Researcher: A tryptophan sits on one of the helices at this site, on a response regulator from Oscillatoriales with a CheY-like receiver domain. The binder is a nanobody, numbered sequentially along its chain.

Target: MNLVAKRKKILVVEDNLAYIHILKFAFEHSNWWAEAEIETVNDGKEAIDYLSRNQGNSGNHQGSDQLPHLILSDINMPHLSGLELLAWIRQTDHLKDLPFILMSSYIQPIELEIIQSLKANYYFIKPLTIPELLNNLNQTIKQLQLKEATVLEKL

Starting binder: QVQLQESGGGLVQSGGSLRLSCAASRNPFIALLMGWYRQAPGNQRELVASIRINGDTNYVDSVKGRFTISRDIAENTVYLQMNSLNPEDTAVYYCKGLGLFRRRYTDYWGKGTQVTVSS

Co-folded model of the target and the binder:
């Protein structure tokens, strides 16, 4: 009888490499996020390409190459914003229920209307400190009612 | 660029009905507000009806109860159901979209579709 750990996959969409490092540091200091498999892309177009290559995929033989279990995206990015990425996801049948979280240095009232109408699962203002970032990341887990990042499966 | 494509115009007898459609050509385009304007000869273009992304609608008084605006978010399309048409409704009807495309918030206009109501 063998059990294999299977990690939740998270797609991070962020164009700022310095902020990606900040996120990764915060992930390592959160119980749930430290156990997740994190993949990053640098703009909304790359995110669409990634999700299009992985729709319903079982082609990766590492046993965990599936669609991500949630997406954490910045709003302001080159080519396509996080709001436009969210719109595309909600308008794509097999992706429309993917948990989608937005972060931004600020959110204008018109952007908040879009976030609400497209049913983003959570959003937060990028905080100035790591402890506040950890709090927002942990609130994301509570808002999505996520239980565990790693699941043991029978072979 | 976003392109708005109107359809459904034509010639109809007084008391008749028409359904206008307007589809946005690019995805993703986030239409915050979509609407219909009309322009009769010699007049300025006027708002007829609009619908916000949250579903809120607005109508000019002269069409209330006769026209219904709706949208299909998945098809990125807005509709105008026009009932009980009368000759005063004769105009070129333009679709307008205010929205986000390639990180810019701008207005887009269709080329218009003629509606002619005969007595």
């Amino acid at each position: 009888m063998n059990l294999v750990a299977k990690r939740k996959k998270i797609l991070v969409v962020e164009d700022n490499l310095a902020y990606i490092h900040i996120l990764k540091f915060a992930f390592e200091h959160s119980n749930w996020w430290a156990e997740a498999e994190i993949e990053t892309v640098n703009d909304g177009k790359e995110a669409i390409d990634y999700l299009s290559r992985n729709q319903g995929n079982s082609g990766n033989h590492q046993g965990s190459d599936q669609l991500p279990h949630l997406i954490l995206s910045d709003i302001n990015m080159p080519h396509l914003s996080g709001l436009e990425l969210l719109a595309w996801i909600r308008q794509t049948d097999h992706l429309k229920d993917l948990p989608f979280i937005l972060m931004s240095s600020y959110i204008q009232p018109i952007e908040l209307e879009i976030i609400q109408s497209l049913k983003a699962n959570y959003y937060f203002i990028k905080p100035l400190t790591i402890p506040e970032l950890l709090n927002n990341l942990n609130q994301t887990i509570k808002q999505l009612q996520l239980k565990e990042a790693t699941v043991l499966e029978k072979l | 660029q976003v392109q708005l494509q109107e359809s459904g115009g034509g010639l109809v007898q007084s008391g008749g009905s028409l359904r206008l459609s307007c589809a946005a050509s690019r995805n993703p385009f986030i239409a915050l507000l979509m609407g219909w304007y009309r322009q009769a000869p010699g007049n300025q273009r006027e708002l007829v009806a609009s619908i916000r992304i949250n579903g809120d609608t607005n109508y000019v008084d002269s069409v209330k109860g006769r026209f219904t605006i709706s949208r299909d978010i998945a098809e990125n399309t807005v509709y105008l159901q026009m009932n009980s048409l009368n000759p005063e409704d004769t105009a070129v009807y333009y679709c307008k979209g205010l929205g986000l495309f390639r990180r810019r918030y701008t207005d887009y206009w269709g080329k218009g579709t003629q509606v002619t109501v005969s007595s």

Modeller: All structures and binding effects here are predictions and may be mistaken. The binder's P28 rests against that tryptophan, the target's W88. Its CDR1, CDR2 and CDR3 loops cover the helical stretches L83 to Q91 and I110 to S117, plus the loop around M77. Each mutant is built on, and compared with, the best design so far, the reference.

Researcher: I need something at least as good as the reference. Does G99→A with R104→E clear that bar?

Modeller: Yes, it is predicted to match it. Neither CDR3 position holds a steady target contact before or after, which may be why even a charge reversal is tolerated. The starting design remains the reference.

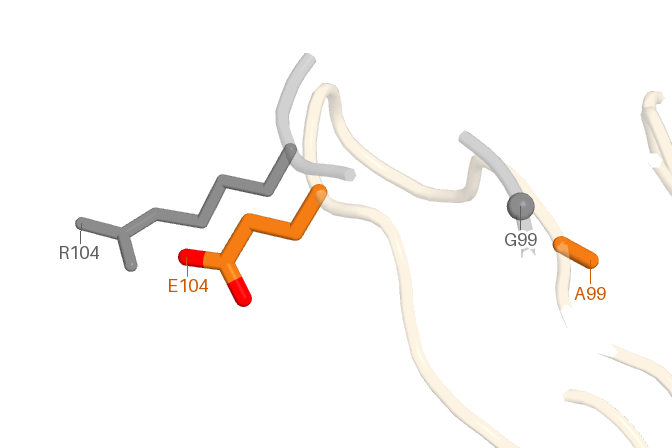
G99→A and R104→E, with no target residue near enough to draw; close-ups show old side chains in gray, new ones in orange and target residues in blue. The close-ups each come from a single predicted structure, whose polar contacts are dashed; some don't hold up in repeat predictions, and the text doesn't count them.

Researcher: I53→N with R103→Y: good or bad for binding?

Modeller: Bad; predicted binding drops. In the reference, CDR2's I53 lies against the target's E113 and S117, while CDR3's R103 hydrogen-bonds to E84 and the backbone of M77. The mutant has no reliable pose, so I can't say what replaces those contacts.

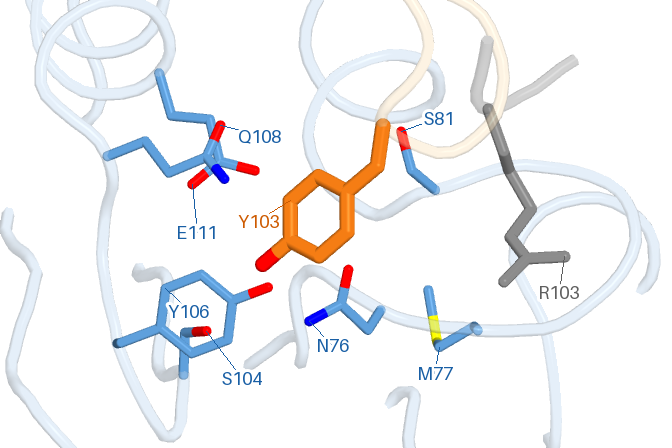
R103→Y laid onto the reference pose, near target N76, M77, S81 and E111.

Researcher: True or false: N27→L with I53→H weakens the binder.

Modeller: True, it is expected to be weaker. CDR1's N27 only grazes the target's Q91, so replacing the better-packed I53 with a polar ring is the likelier cause. That is tentative, as this mutant also lacks a dependable pose.

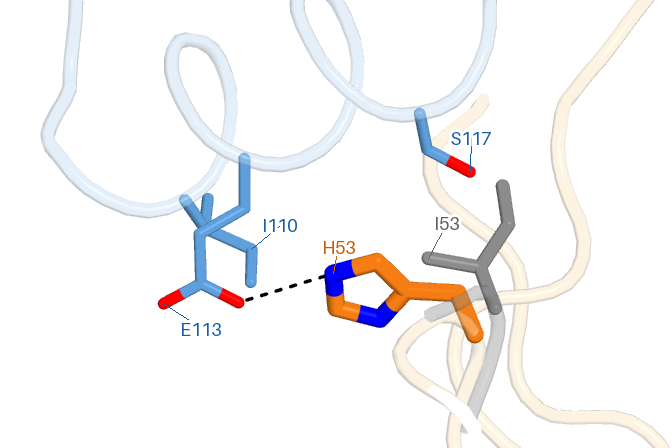
I53→H beside target I110, E113 and S117.

Researcher: Does F29→L with L32→V, both in CDR1, measure up to the reference?

Modeller: Yes, and it is predicted to surpass it by far. Position 29 has no steady contact either way, and V32 covers the target's I110 and I114 as leucine did. Elsewhere, the binder's I53 reaches I114, F101 meets E84, and R103 gains a salt bridge to E111, though R103 and L100 lose contacts with E84. Smaller side chains may let the loops settle differently, but neither swap can take sole credit. This becomes the reference.

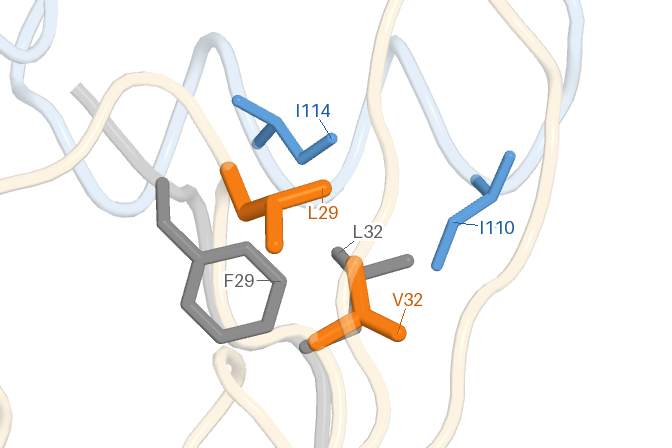
L32→V and F29→L, with target I110 and I114.

Researcher: Is I53→W with L100→W a good idea?

Modeller: No, modelled affinity falls sharply. W53 touches the target's S117 and L118 but gives up E113, I114 and a backbone hydrogen bond to S117. In CDR3, W100 lies against Q108, I110, E111 and I114, where leucine made only light contacts. The added bulk may fit poorly despite touching more.

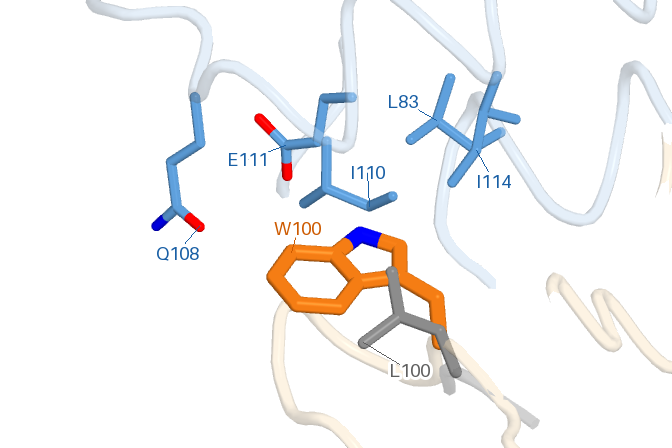
L100→W among target L83, Q108, I110, E111 and I114.

Researcher: True or false: L100→P with R102→N loosens binding.

Modeller: True, by the predictions. Neither new CDR3 residue holds a steady contact, R102's backbone hydrogen bond to the target's E84 disappears, and the pose shifts. Proline restricts the backbone and might bend the loop away.

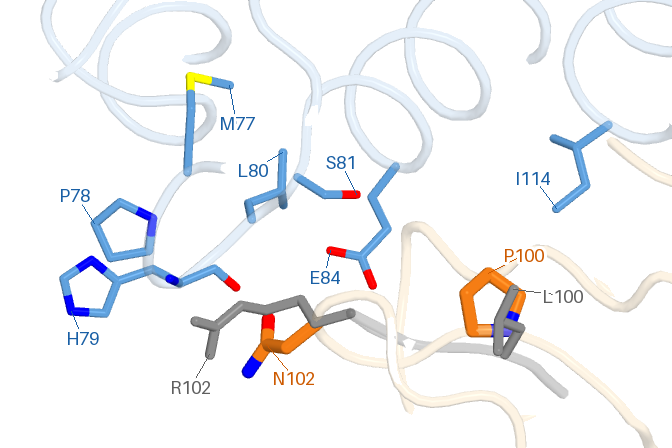
R102→N and L100→P, with target M77 through S81, E84 and I114.

Researcher: Does P28→I with R102→F clear the bar?

Modeller: No, it is expected to fall short. I28 loses proline's light touch on the target's E84. F102 merely brushes M77, S81 and E84, without the backbone hydrogen bond. Phenylalanine has the same backbone groups as arginine, so loop position is a plausible culprit.

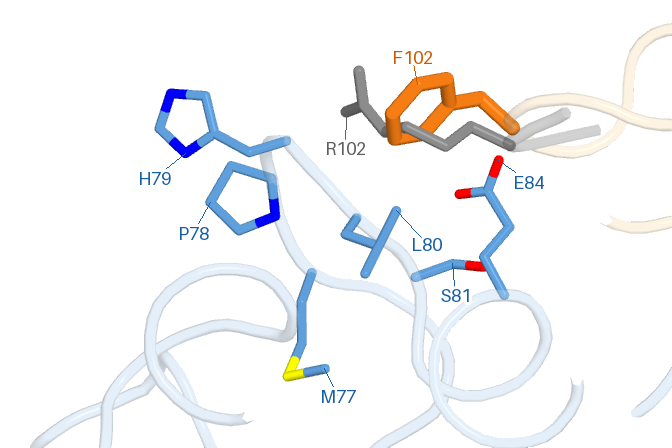
R102→F near target M77 through S81 and E84.

Researcher: R26→L with L98→Y: help or harm?

Modeller: Help; predicted affinity rises. CDR1's position 26 has no steady contact either way, and CDR3's new Y98 just reaches the target's I110. The effect may be indirect: the binder's L100 now packs against L83 and E84, and R103 hydrogen-bonds to the M77 backbone again. R103's salt bridge to E111 goes, as do the contacts of I53 with I114 and F101 with E84. Both swaps join the reference.

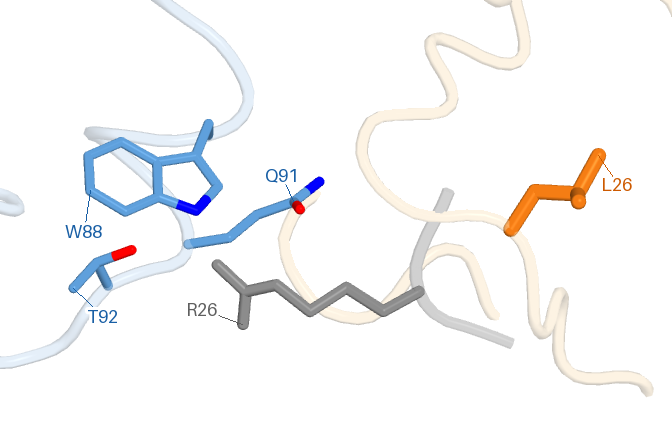
R26→L, with target W88, Q91 and T92.

Researcher: True or false: N54→S with R103→Y makes a weaker binder.

Modeller: True, it is computed to be weaker. CDR2's S54 keeps asparagine's contact with the target's E113. R103, however, runs along M77 to L80 and hydrogen-bonds to M77 and E84, whereas Y103 touches only S81. A rigid ring probably can't follow that loop as a long, flexible arginine does.

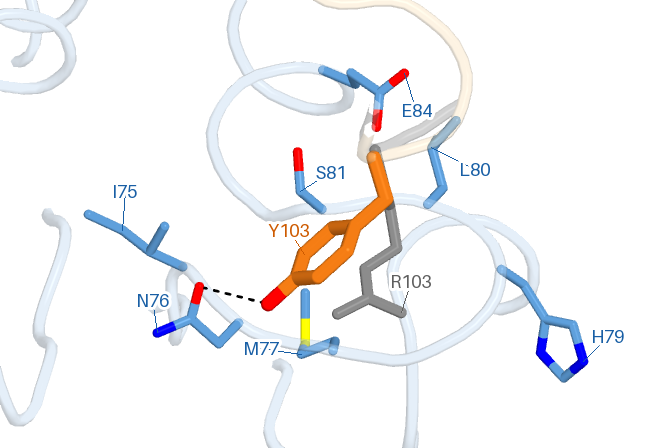
R103→Y beside target N76, M77, H79, L80, S81 and E84.

Researcher: Is I30→V with G99→I at least as good as the reference?

Modeller: Yes, it is predicted to be better. CDR1's V30 keeps the target's E84 and I114 but lets go of L83, A87 and L118, and I99 has no steady contact. The binder's P28 gains I48 and its framework N76 hydrogen-bonds to Q91, while CDR2 loses a hydrogen bond to S117 and a contact with E113. Replacing glycine might stiffen CDR3, but the contacts don't clearly explain the gain. This is the new reference.

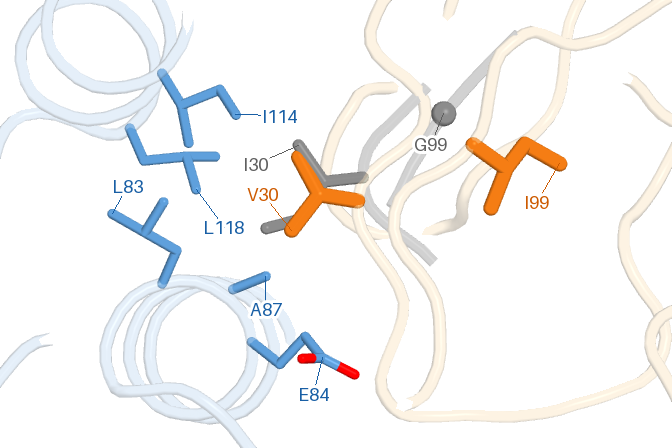
I30→V and G99→I, with target L83, E84, A87, I114 and L118.

Researcher: Good idea or bad: I53→R with Y105→D?

Modeller: Bad; expected binding drops steeply, and no trustworthy pose emerges. I53 had rested on the target's E113, S117 and L118, and CDR3's Y105 on I110 and I114. Charged groups are probably poor covers for those greasy side chains.

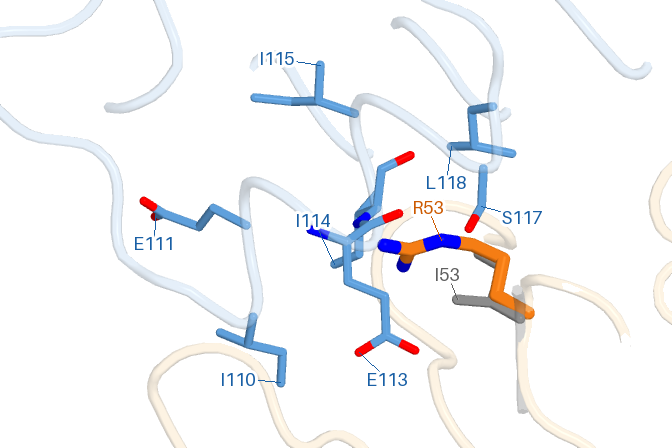
I53→R laid onto the reference pose, near target I110, E113, I114, S117 and L118.

Researcher: True or false: N27→Y with R102→G costs affinity.

Modeller: True, and the predicted cost is large. Y27 lies against the target's W88, and G102 keeps the backbone hydrogen bond to E84. But the binder's R103 loses its hold on M77, and P28 leaves I48. Glycine may make CDR3 too flexible, or tyrosine may displace CDR1.

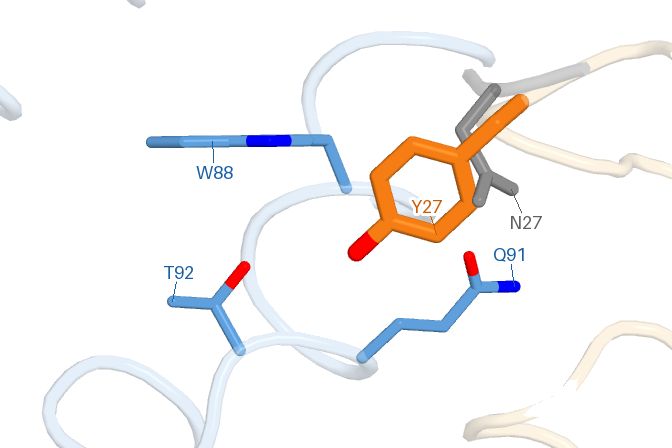
N27→Y beside target W88, Q91 and T92.

Researcher: Does L29→I with I53→Y hold its own?

Modeller: No, it is modelled to fall far short. Position 29 skims the target's A87 either way. Y53 keeps S117 and L118 but loses E113, as tryptophan did, and the binder's P28 loses I48. A large ring may sit badly on this helix, though the swap at 29 could contribute.

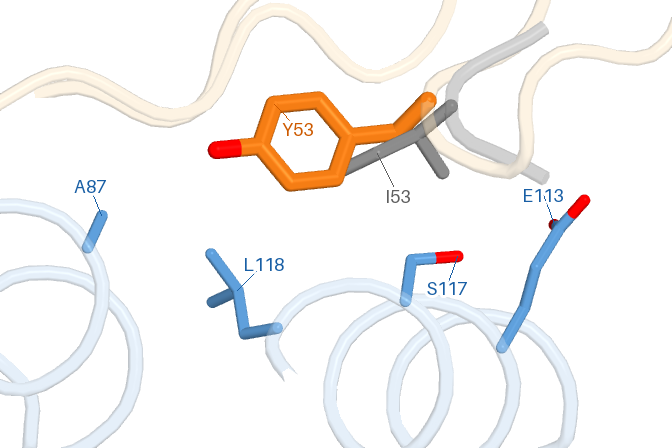
I53→Y with target A87, E113, S117 and L118.

Researcher: Would N27→W with L100→R be a good move?

Modeller: No, predicted binding drops a long way, in a different pose. W27 lies on the target's P78, H79 and L80, having left Q91. R100 trades leucine's packing on L83 and E84 for a hydrogen bond to the target's N76 and a salt bridge to E111. Those polar bonds apparently don't make up for the original fit.

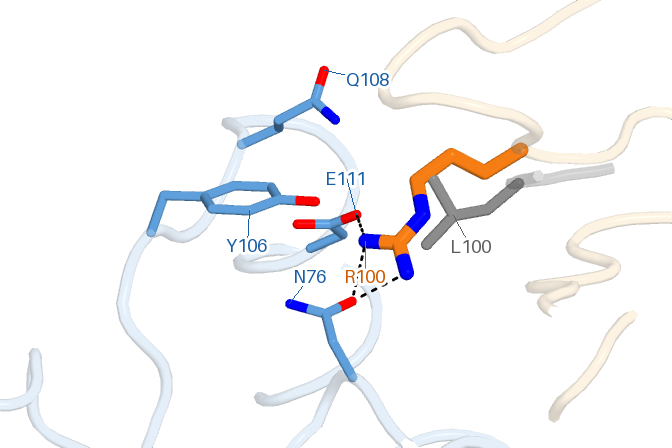
L100→R with the old binder laid onto the new pose, near target N76, Y106, Q108 and E111.

Researcher: True or false: L33→E with D56→K weakens binding.

Modeller: False; predicted binding barely shifts. Neither CDR1's position 33 nor CDR2's 56 makes steady contact before or after. The binder's N54 gains a hydrogen bond to E113 and Y98 packs against I110, without clear benefit. The reference stays.

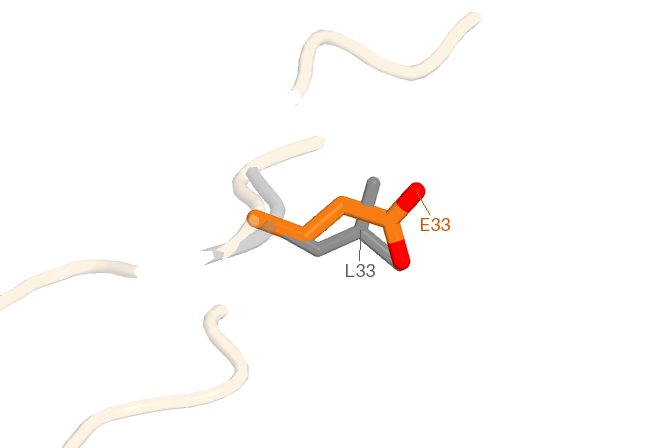
L33→E, with no target residue near enough to draw.

Researcher: Which design comes out best overall?

Modeller: The one carrying R26→L, F29→L, I30→V, L32→V, L98→Y and G99→I. It is predicted to bind far better than the start, with a confidently modelled interface.

Final binder: QVQLQESGGGLVQSGGSLRLSCAASLNPLVAVLMGWYRQAPGNQRELVASIRINGDTNYVDSVKGRFTISRDIAENTVYLQMNSLNPEDTAVYYCKGYILFRRRYTDYWGKGTQVTVSS

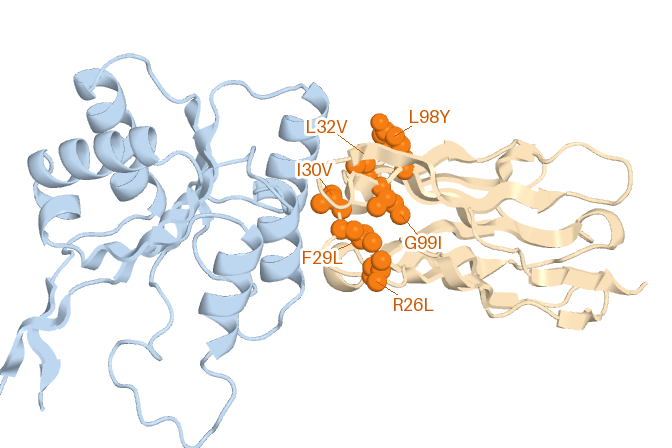
The whole final complex, target pale blue and binder pale orange, with side chains that differ from the start as orange spheres.

Researcher: What does this target want from a binder?

Modeller: The predictions favor compact nonpolar side chains against its helices: binder P28 on I48, L80, E84 and W88, V30 and V32 around I114, I53 on E113, S117 and L118, and L100 on L83 and E84. The binder's Y105 adds an aromatic cover for I110 and I114.

Polar contacts complete the fit. The binder's R52 forms a salt bridge with E113, its N54 backbone bonds to S117, and its N76 bonds to Q91. Arginine is favored at 102 and 103, where both backbones bond to E84 and R103 also follows the target's loop from N76 to S81.

The predictions argue against rings or polar groups at 53, bulk, charge or proline at 100, large hydrophobic residues at 27, and replacing either of those CDR3 arginines. Every swap came paired, so these single-position lessons remain inferences.